Designing a minibinder for a DinB-like protein

Our target was a DinB-like domain-containing protein from an Anaerolineaceae bacterium.

Target sequence: MIRPLTCYNEGNMGALAQFKKNALIADMVDTRAKILDAAITVPPPLRTEVFLGSWSLLDLLAHLAGWDDANRQAVEAVRAGQLPAFYEYAERDWHSFNTKLVAEYRLDDFDALVERVRSTQHRLVELLDAVPVEDFDRDYQVRFRKYKVTLSRLLRAEVKDEKEHLAQIRQITNLTR

Starting binder sequence: MLKVKILKSKKAKDKDGKEYTVAKILVTDGDDSEIVVVIKDEKGNIVAAFNPDLLSSFDFDKVNSDSLDSVLKFYQR

This is the structural model for those sequences.
Amino acid sequence: MIRPLTCYNEGNMGALAQFKKNALIADMVDTRAKILDAAITVPPPLRTEVFLGSWSLLDLLAHLAGWDDANRQAVEAVRAGQLPAFYEYAERDWHSFNTKLVAEYRLDDFDALVERVRSTQHRLVELLDAVPVEDFDRDYQVRFRKYKVTLSRLLRAEVKDEKEHLAQIRQITNLTR
Amino acid sequence: MLKVKILKSKKAKDKDGKEYTVAKILVTDGDDSEIVVVIKDEKGNIVAAFNPDLLSSFDFDKVNSDSLDSVLKFYQR
Repeated sequence: MIRPLTCYNEGNMGALAQFKKNALIADMVDTRAKILDAAITVPPPLRTEVFLGSWSLLDLLAHLAGWDDANRQAVEAVRAGQLPAFYEYAERDWHSFNTKLVAEYRLDDFDALVERVRSTQHRLVELLDAVPVEDFDRDYQVRFRKYKVTLSRLLRAEVKDEKEHLAQIRQITNLTR
Repeated sequence: MLKVKILKSKKAKDKDGKEYTVAKILVTDGDDSEIVVVIKDEKGNIVAAFNPDLLSSFDFDKVNSDSLDSVLKFYQR
């Protein structure tokens, strides 16, 4: 320990926030790149086989693309002080919402679906790059079931979910070998 | 409003021998809190800050030149 008390002035706090934003976006981009690399290595016959509940790999990729757009809309809603629309489904069940996203974003052409997944993430990242650093942890007074909803909380949850999906995709080839 | 408490702090060197301060801090804002790992260079400038829950391969208690070098390269690209 260098000091029992560290001074974090306004300049240091601004740098901290900027590095935290950069780290969150870097984690998001890296995780998605790994997901797509893993997905592309799955042999074509296995890409349409169910491996995760009722989902094949194509369904999981459609789910990712749909959530990229859902999260873009959520960022805009939270910054406007509004509850993201997908929380309406959370009162009934998430399964309904995910089923709708998969149906909307699914493509049978695997390469086209991969490019859709790249495109939807690029649009989300472009939006996030443009969001001022101070808005990521700002409390816009948005609550879901008493829990604070901020941009950073939404995006951290997305990254954690995608890390789990990466592990699930990697198991496809391990289980069938 | 924003408060920072240092939970743990140590010195570590990258593969080139450059010394950094690696600190685990608690950042609080009202009733919210977050654990953040912050890395500072010899001049005290922040060069990385991240939530360790999102980087499961990073072990603060076992930081060494390899893990420090990997983290810096990942977040500085």

Every structure and binding effect described here was computed, and none was measured.

We began by changing the binder's valine 36 to isoleucine. Val36, on the third strand, rested against the target's Lys20. After this substitution, the binder was predicted to hold on far more loosely than the incumbent, our best design so far, and the starting design stayed. No reliable bound arrangement emerged. There may have been no room for an extra methyl group, but the contacts did not explain so large an effect.

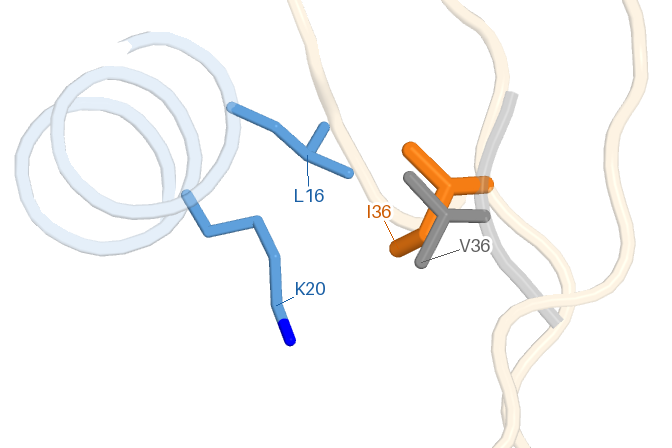
Binder valine 36 to isoleucine near target Leu16 and Lys20, with the old side chain gray, the new one orange and target residues blue. Each close-up shows one of several predicted models, with close polar atoms joined by dashes; some don't hold up in repeat predictions, and the text doesn't count them.

The next candidate changed glutamate 34 to valine. On the same strand, Glu34 formed salt bridges with the target's Lys20 and Arg156, while lying near its like-charged Asp137. For this variant, predicted binding deteriorated sharply, and the incumbent remained. The binder could not be placed with any certainty. Valine cannot pair with positive charges, so the salt bridges were probably worth much more than any relief from repulsion.

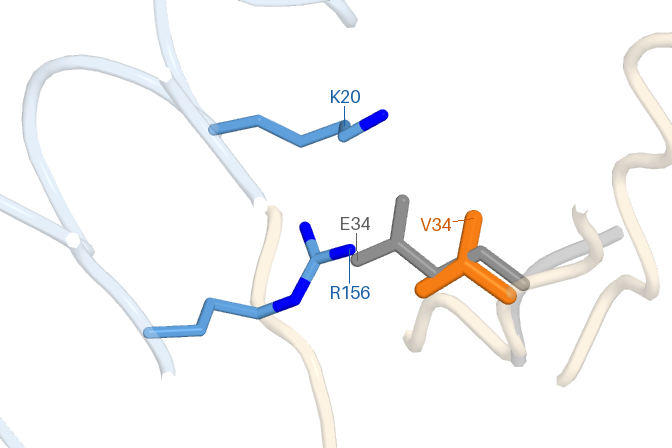
Binder glutamate 34 to valine, laid onto the earlier pose, with target Lys20 and Arg156.

Then came isoleucine 46 to arginine, in a binder loop that lay against the target's Ala15, Leu16 and Phe19. With arginine, the binder was expected to bind much less tightly, and we kept the incumbent. There was no trustworthy complex to inspect, but a long, charged side chain was probably a poor partner for that hydrophobic patch.

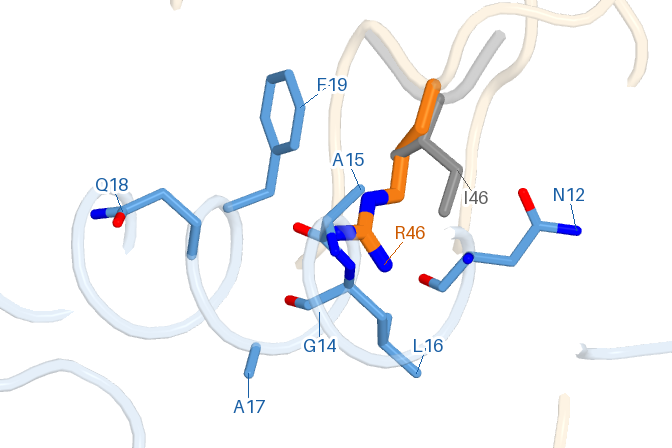
Binder isoleucine 46 to arginine, laid onto the earlier pose, with target residues including Ala15, Leu16 and Phe19.

On the binder's helix, we tried tyrosine 75 to arginine. Tyr75 covered the target's Ala23, Ala26 and Asp27, and hydrogen-bonded to that aspartate. The prediction flagged this candidate as probably far looser than the incumbent, so it was dropped. Its position on the target was unresolved. Arginine could in principle pair with aspartate, but apparently that could not replace a flat ring lying over small alanines.

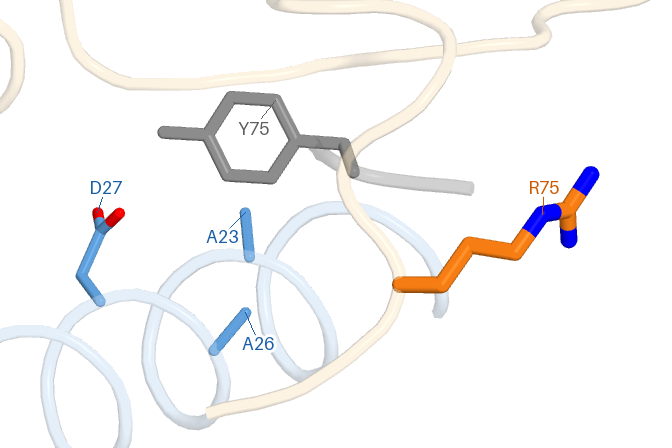
Binder tyrosine 75 to arginine, laid onto the earlier pose, with target Ala23, Ala26 and Asp27.

Next was leucine 54 to lysine. This binder loop residue nestled against the target's Arg156, Val159 and Lys160, with a backbone hydrogen bond to Lys163. According to the prediction, the variant bound far worse than the incumbent, which stayed. No dependable docking was found. Leucine suited the valine and the hydrocarbon stems of the basic residues, whereas lysine presumably disturbed that fit and added a repelling charge.

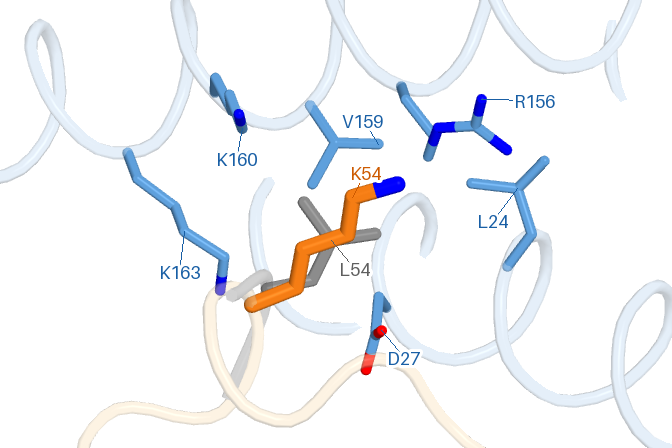
Binder leucine 54 to lysine, laid onto the earlier pose, with target residues including Arg156, Val159, Lys160 and Lys163.

At the same site, among the same neighbors, we changed leucine 54 to methionine. After this substitution, the modelled binder held on more loosely than the incumbent, though the drop was smaller than with lysine. Leucine stayed. Met54 kept the target's Val159 and the backbone bond to Lys163, but lost Arg156 and Lys160. Leucine's branched shape therefore seemed to matter along with its hydrophobicity.

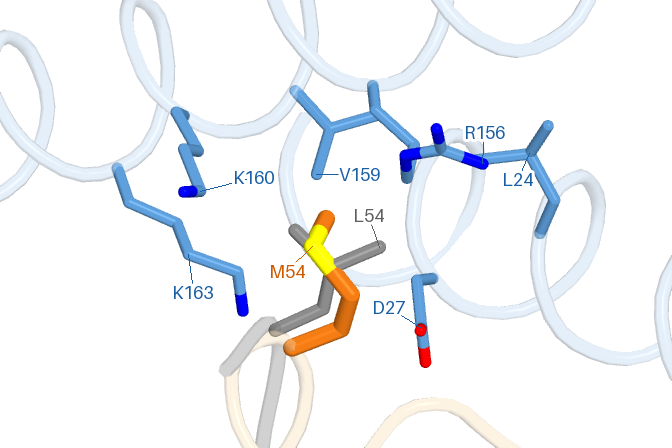
Binder leucine 54 to methionine, with target residues including Arg156, Val159, Lys160 and Lys163.

We moved to the binder's second strand for alanine 23 to glutamate. This alanine had no consistent contact with the target. For the glutamate variant, predicted binding improved greatly, and it became the incumbent. Glu23 hydrogen-bonded to the target's Tyr8, while the binder's Asp32 stopped leaning on target Lys148. The longer side chain probably helped by reaching a hydrogen-bond donor that alanine could not use.

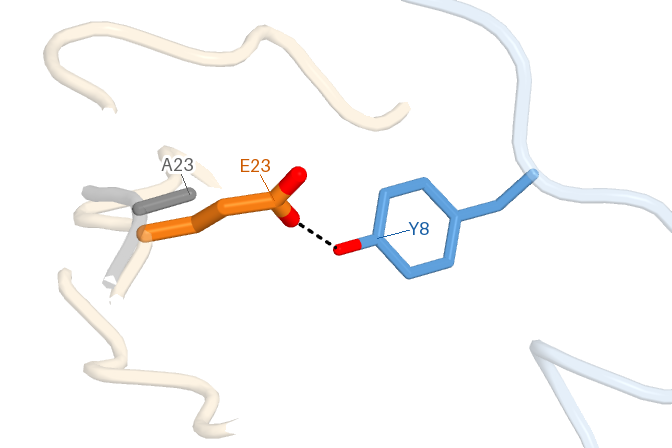
Binder alanine 23 to glutamate, with target Tyr8.

On that background came lysine 40 to phenylalanine, where the binder's third strand touched the target's Tyr8. With phenylalanine, the binder was expected to bind more tightly, and we carried the substitution forward. Phe40 lay against both Thr6 and Tyr8 of the target. The binder's Glu23 also gained packing and a hydrogen bond with target Thr6, and its Ile46 reached target Asn12, although its Ile25 lost target Leu16. The ring likely gave the target loop a broader surface to settle on.

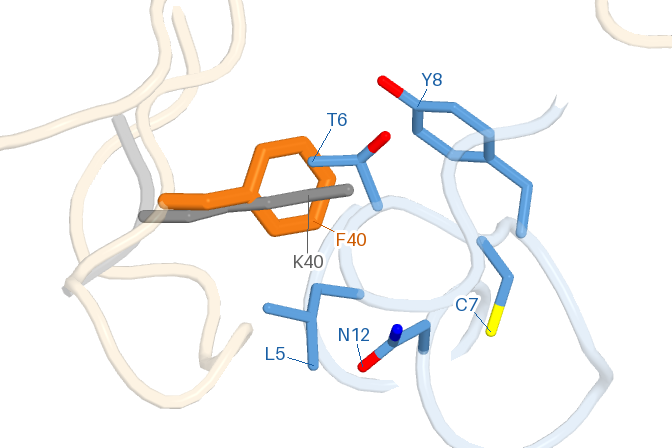
Binder lysine 40 to phenylalanine, with target Leu5, Thr6, Cys7, Tyr8 and Asn12.

We then tried valine 4 to isoleucine on the binder's first strand, where Val4 touched the target's Tyr8 and Met13. The prediction marked this candidate as probably indistinguishable from the incumbent, so valine stayed. Ile4 touched the same partners, suggesting that the extra methyl group fitted but added little.

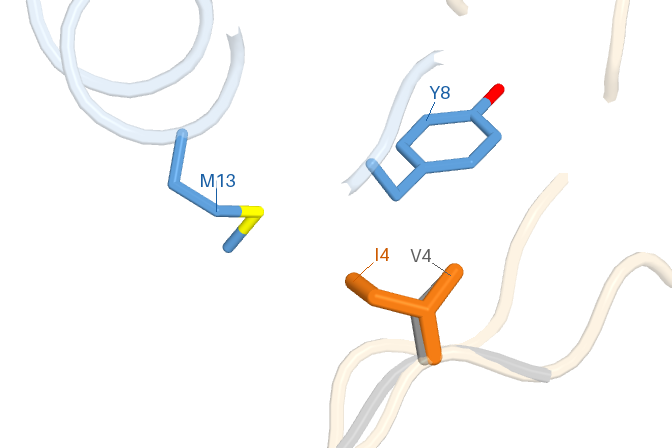
Binder valine 4 to isoleucine, with target Tyr8 and Met13.

The following substitution was leucine 55 to asparagine, at a binder loop position with no lasting target contact. According to the prediction, this variant bound better than the incumbent and replaced it. Asn55 only grazed the target's Asp27 and Lys163. Elsewhere, the binder's Asp29 gained a backbone hydrogen bond to target Lys148, and its Asp32 settled against target Arg153 and formed a salt bridge with Arg156. The benefit may have been indirect, since asparagine's own contacts explained little.

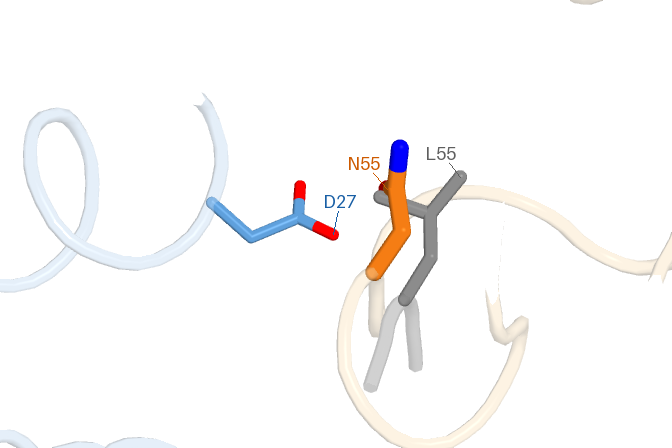
Binder leucine 55 to asparagine, with target Asp27.

Back on the binder's helix, we changed tyrosine 75 to aspartate, replacing the ring over the target's Ala23, Ala26 and Asp27. After this substitution, the binder was predicted to hold on much more loosely than the incumbent, and tyrosine stayed. Asp75 instead touched the target's Phe19 and hydrogen-bonded to Asn22. Despite some new contacts elsewhere, the binder's Asp29 and Asp32 lost their recent gains. As with arginine, losing the ring and its bond to Asp27 probably mattered, perhaps worsened here by like charges.

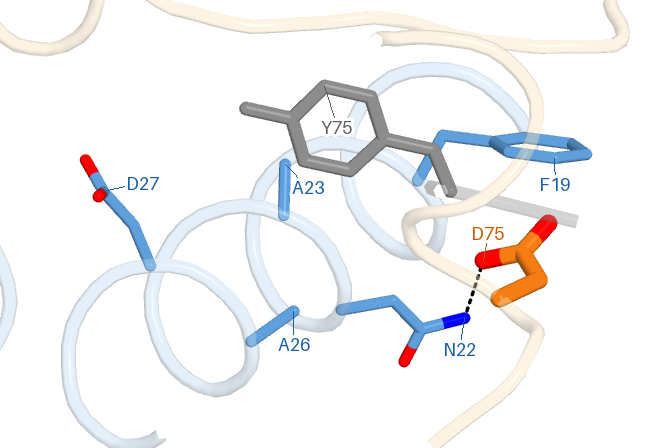
Binder tyrosine 75 to aspartate, with target Phe19, Asn22, Ala23, Ala26 and Asp27.

Next came isoleucine 46 to tyrosine. By now, the binder's Ile46 sat against the target's Asn12, Leu16 and Phe19. For this variant, computed binding deteriorated, and the incumbent remained. Tyr46 kept those partners, added Tyr8 and Ala15, and hydrogen-bonded to the backbone of target Cys7, but the binder's Asp32 lost its salt bridge to target Arg156. The bulkier ring may have shifted the fit, so that touching more of the target did not help.

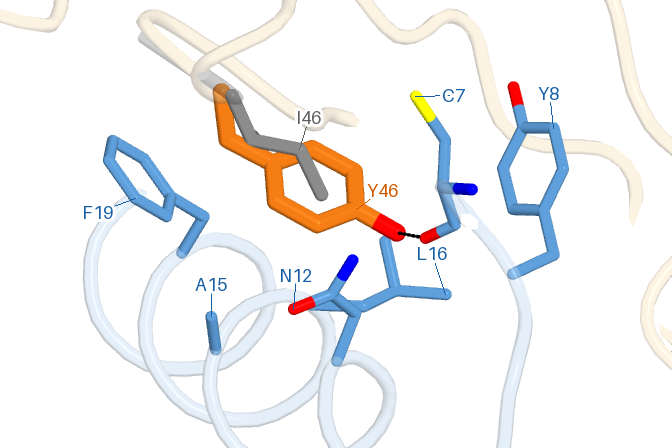
Binder isoleucine 46 to tyrosine, with target Cys7, Tyr8, Asn12, Ala15, Leu16 and Phe19.

We revisited valine 4 to isoleucine, now with Asn55 in the binder and Val4 still against the target's Tyr8 and Met13. With isoleucine, the binder was expected to bind about as tightly, and the incumbent stood. The local partners were unchanged. The binder's Asp31 gained a salt bridge to target Arg153 while its Leu54 lost touch with target Arg156, changes that may have offset each other.

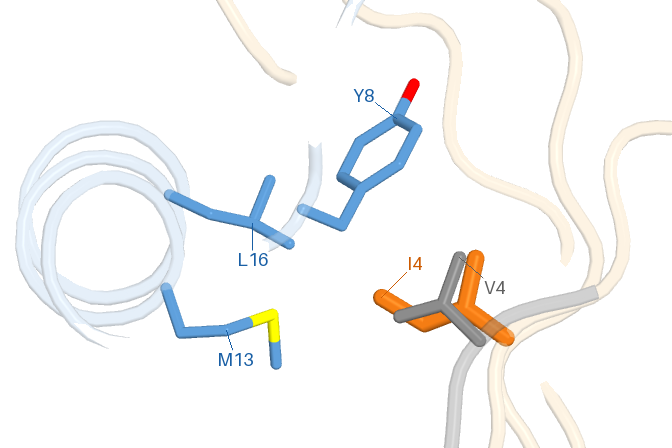
Binder valine 4 to isoleucine, with target Tyr8, Met13 and Leu16.

The next candidate combined valine 4 to isoleucine, valine 27 to glutamine, alanine 48 to glutamine and serine 57 to lysine. In the binder, Val4 touched target Tyr8 and Met13, and Ala48, on the fourth strand, just brushed target Phe19. Val27, on the second strand, and Ser57, in a loop, had no regular partners. The prediction flagged the combination as probably tighter than the incumbent, and all four substitutions went forward.

Ile4 kept valine's partners, Gln27 lay against the target's Lys20 and hydrogen-bonded to it, Gln48 rested on target Phe19, and Lys57 found no stable partner. The binder's Asp31 gained contacts with target Tyr147, Lys148 and Arg153. Meanwhile, its Leu2 and Ala49 lost target Met13 and Phe19, respectively, and its Asp29 lost the backbone bond to Lys148. The glutamines' longer reach was a plausible explanation, especially as Ile4 alone had seemed neutral, but no single substitution could be credited.

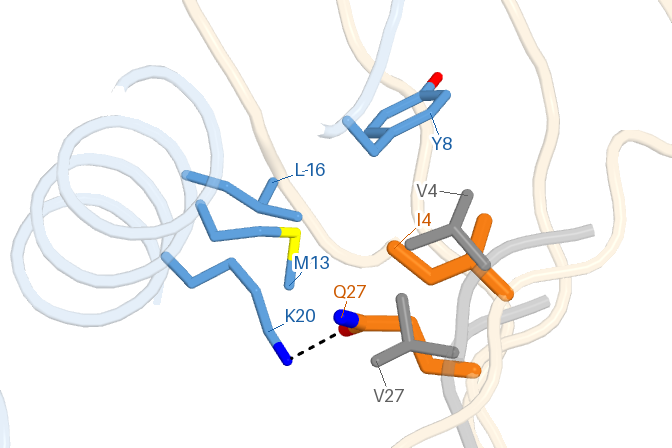
Binder valine 4 to isoleucine and valine 27 to glutamine, with target Tyr8, Met13, Leu16 and Lys20.

We then tested tyrosine 75 to histidine, with the binder's Tyr75 still over the target's Ala23, Ala26 and Asp27. According to the prediction, this variant bound far worse than the incumbent, and it was set aside. His75 touched only the target's Phe19. Farther away, the binder's Thr21 and Glu23 lost target Thr6, and its Ile6 and Glu23 met target Arg3. A smaller ring apparently could not reproduce tyrosine's coverage and hydrogen bond, any more than arginine or aspartate could.

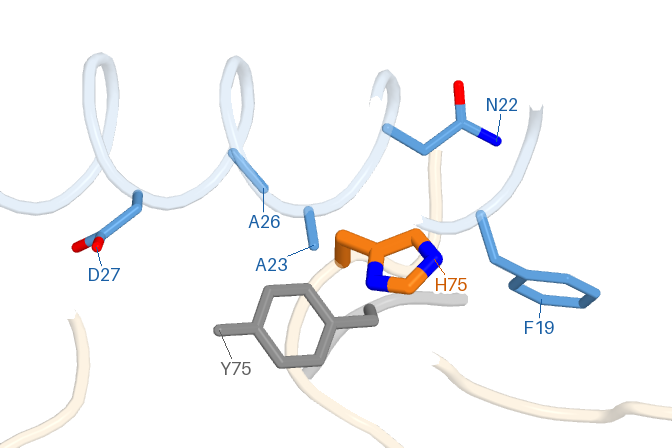
Binder tyrosine 75 to histidine, with target Phe19, Asn22, Ala23, Ala26 and Asp27.

On the binder's third strand, we changed aspartate 32 to glutamate. Asp32 leaned on the target's Arg153 and formed salt bridges with it and Arg156. After this substitution, the modelled binder held on about as tightly as the incumbent, so aspartate stayed. Glu32 preserved those interactions, while the binder's Asp29 gained contacts with target Lys148 and Arg153 and its Asp31 lost hydrogen bonds to them. The flexible arginines seemed to accept an acid of either length.

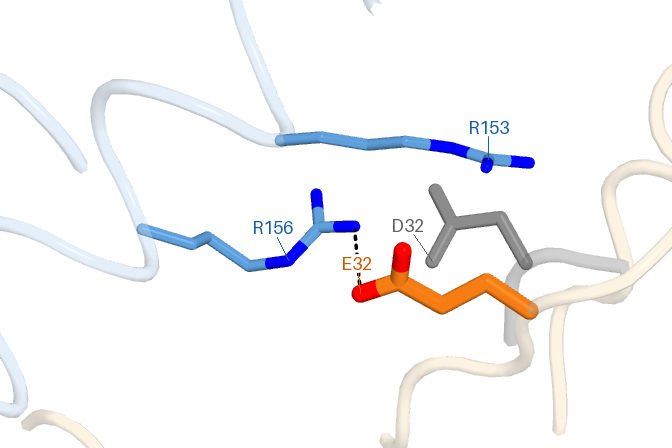
Binder aspartate 32 to glutamate, with target Arg153 and Arg156.

Another candidate changed isoleucine 46 to histidine, where the binder met the target's Asn12, Leu16 and Phe19. For this variant, predicted binding deteriorated severely, and the incumbent remained. The binder adopted a different pose, with His46 touching the target's Gly11 and hydrogen-bonded to Asn12. Together with arginine and tyrosine, this suggested that the patch preferred a compact, fully nonpolar side chain.

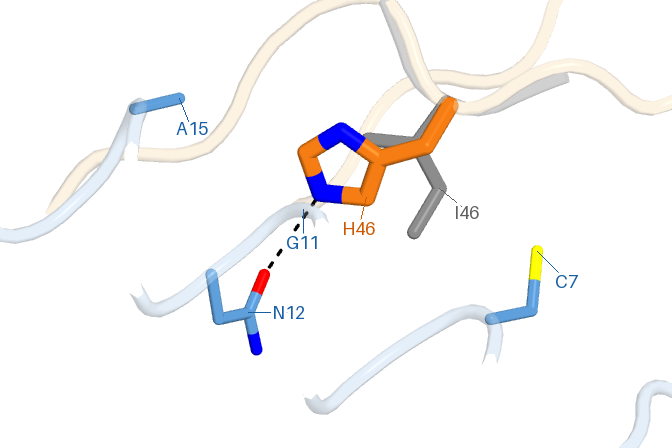
Binder isoleucine 46 to histidine, with the old binder laid onto the new pose and target Cys7, Gly11, Asn12 and Ala15 drawn.

The best design overall was thus the one carrying Ile4, Glu23, Gln27, Phe40, Gln48, Asn55 and Lys57. It was predicted to bind far better than the starting design, with a confidently modelled interface.

Final binder sequence: MLKIKILKSKKAKDKDGKEYTVEKILQTDGDDSEIVVVIFDEKGNIVQAFNPDLNSKFDFDKVNSDSLDSVLKFYQR

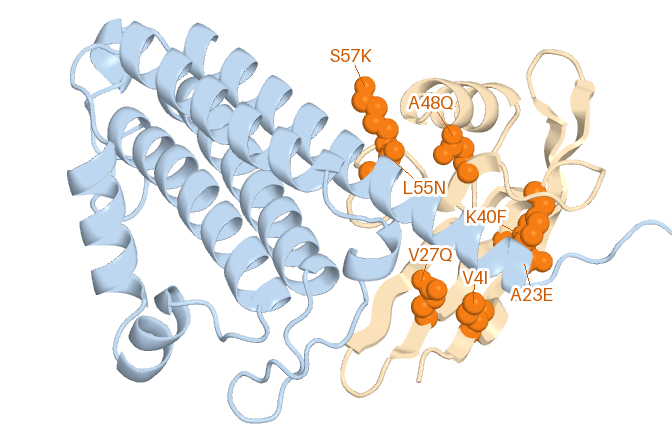
The final complex, with the target pale blue, the binder pale orange and side chains that differ from the start shown as orange spheres.

So what did this target want? The predictions favored closely fitting side chains on its helices: the binder's Ile46 on target Leu16 and Phe19, Val36 against target Lys20, Leu54 among target Arg156, Val159 and Lys160, and Tyr75 over target Ala23 and Ala26, hydrogen-bonded to Asp27. They also favored acids facing its basic residues, with binder Glu34 bridging target Lys20 and Arg156, and either aspartate or glutamate at binder position 32.

Predicted gains came from engaging the target's Thr6 and Tyr8 loop, through a hydrogen-bond acceptor at binder position 23 and an aromatic ring at 40. Polar Asn55 was favored too, and Gln27 and Gln48 belonged to a favored combination, while position 4 accepted valine or isoleucine. The predictions argued against removing the acid at 34, enlarging Val36, putting charged or bulky polar groups at 46, and replacing Leu54 or Tyr75, even with chemically similar residues.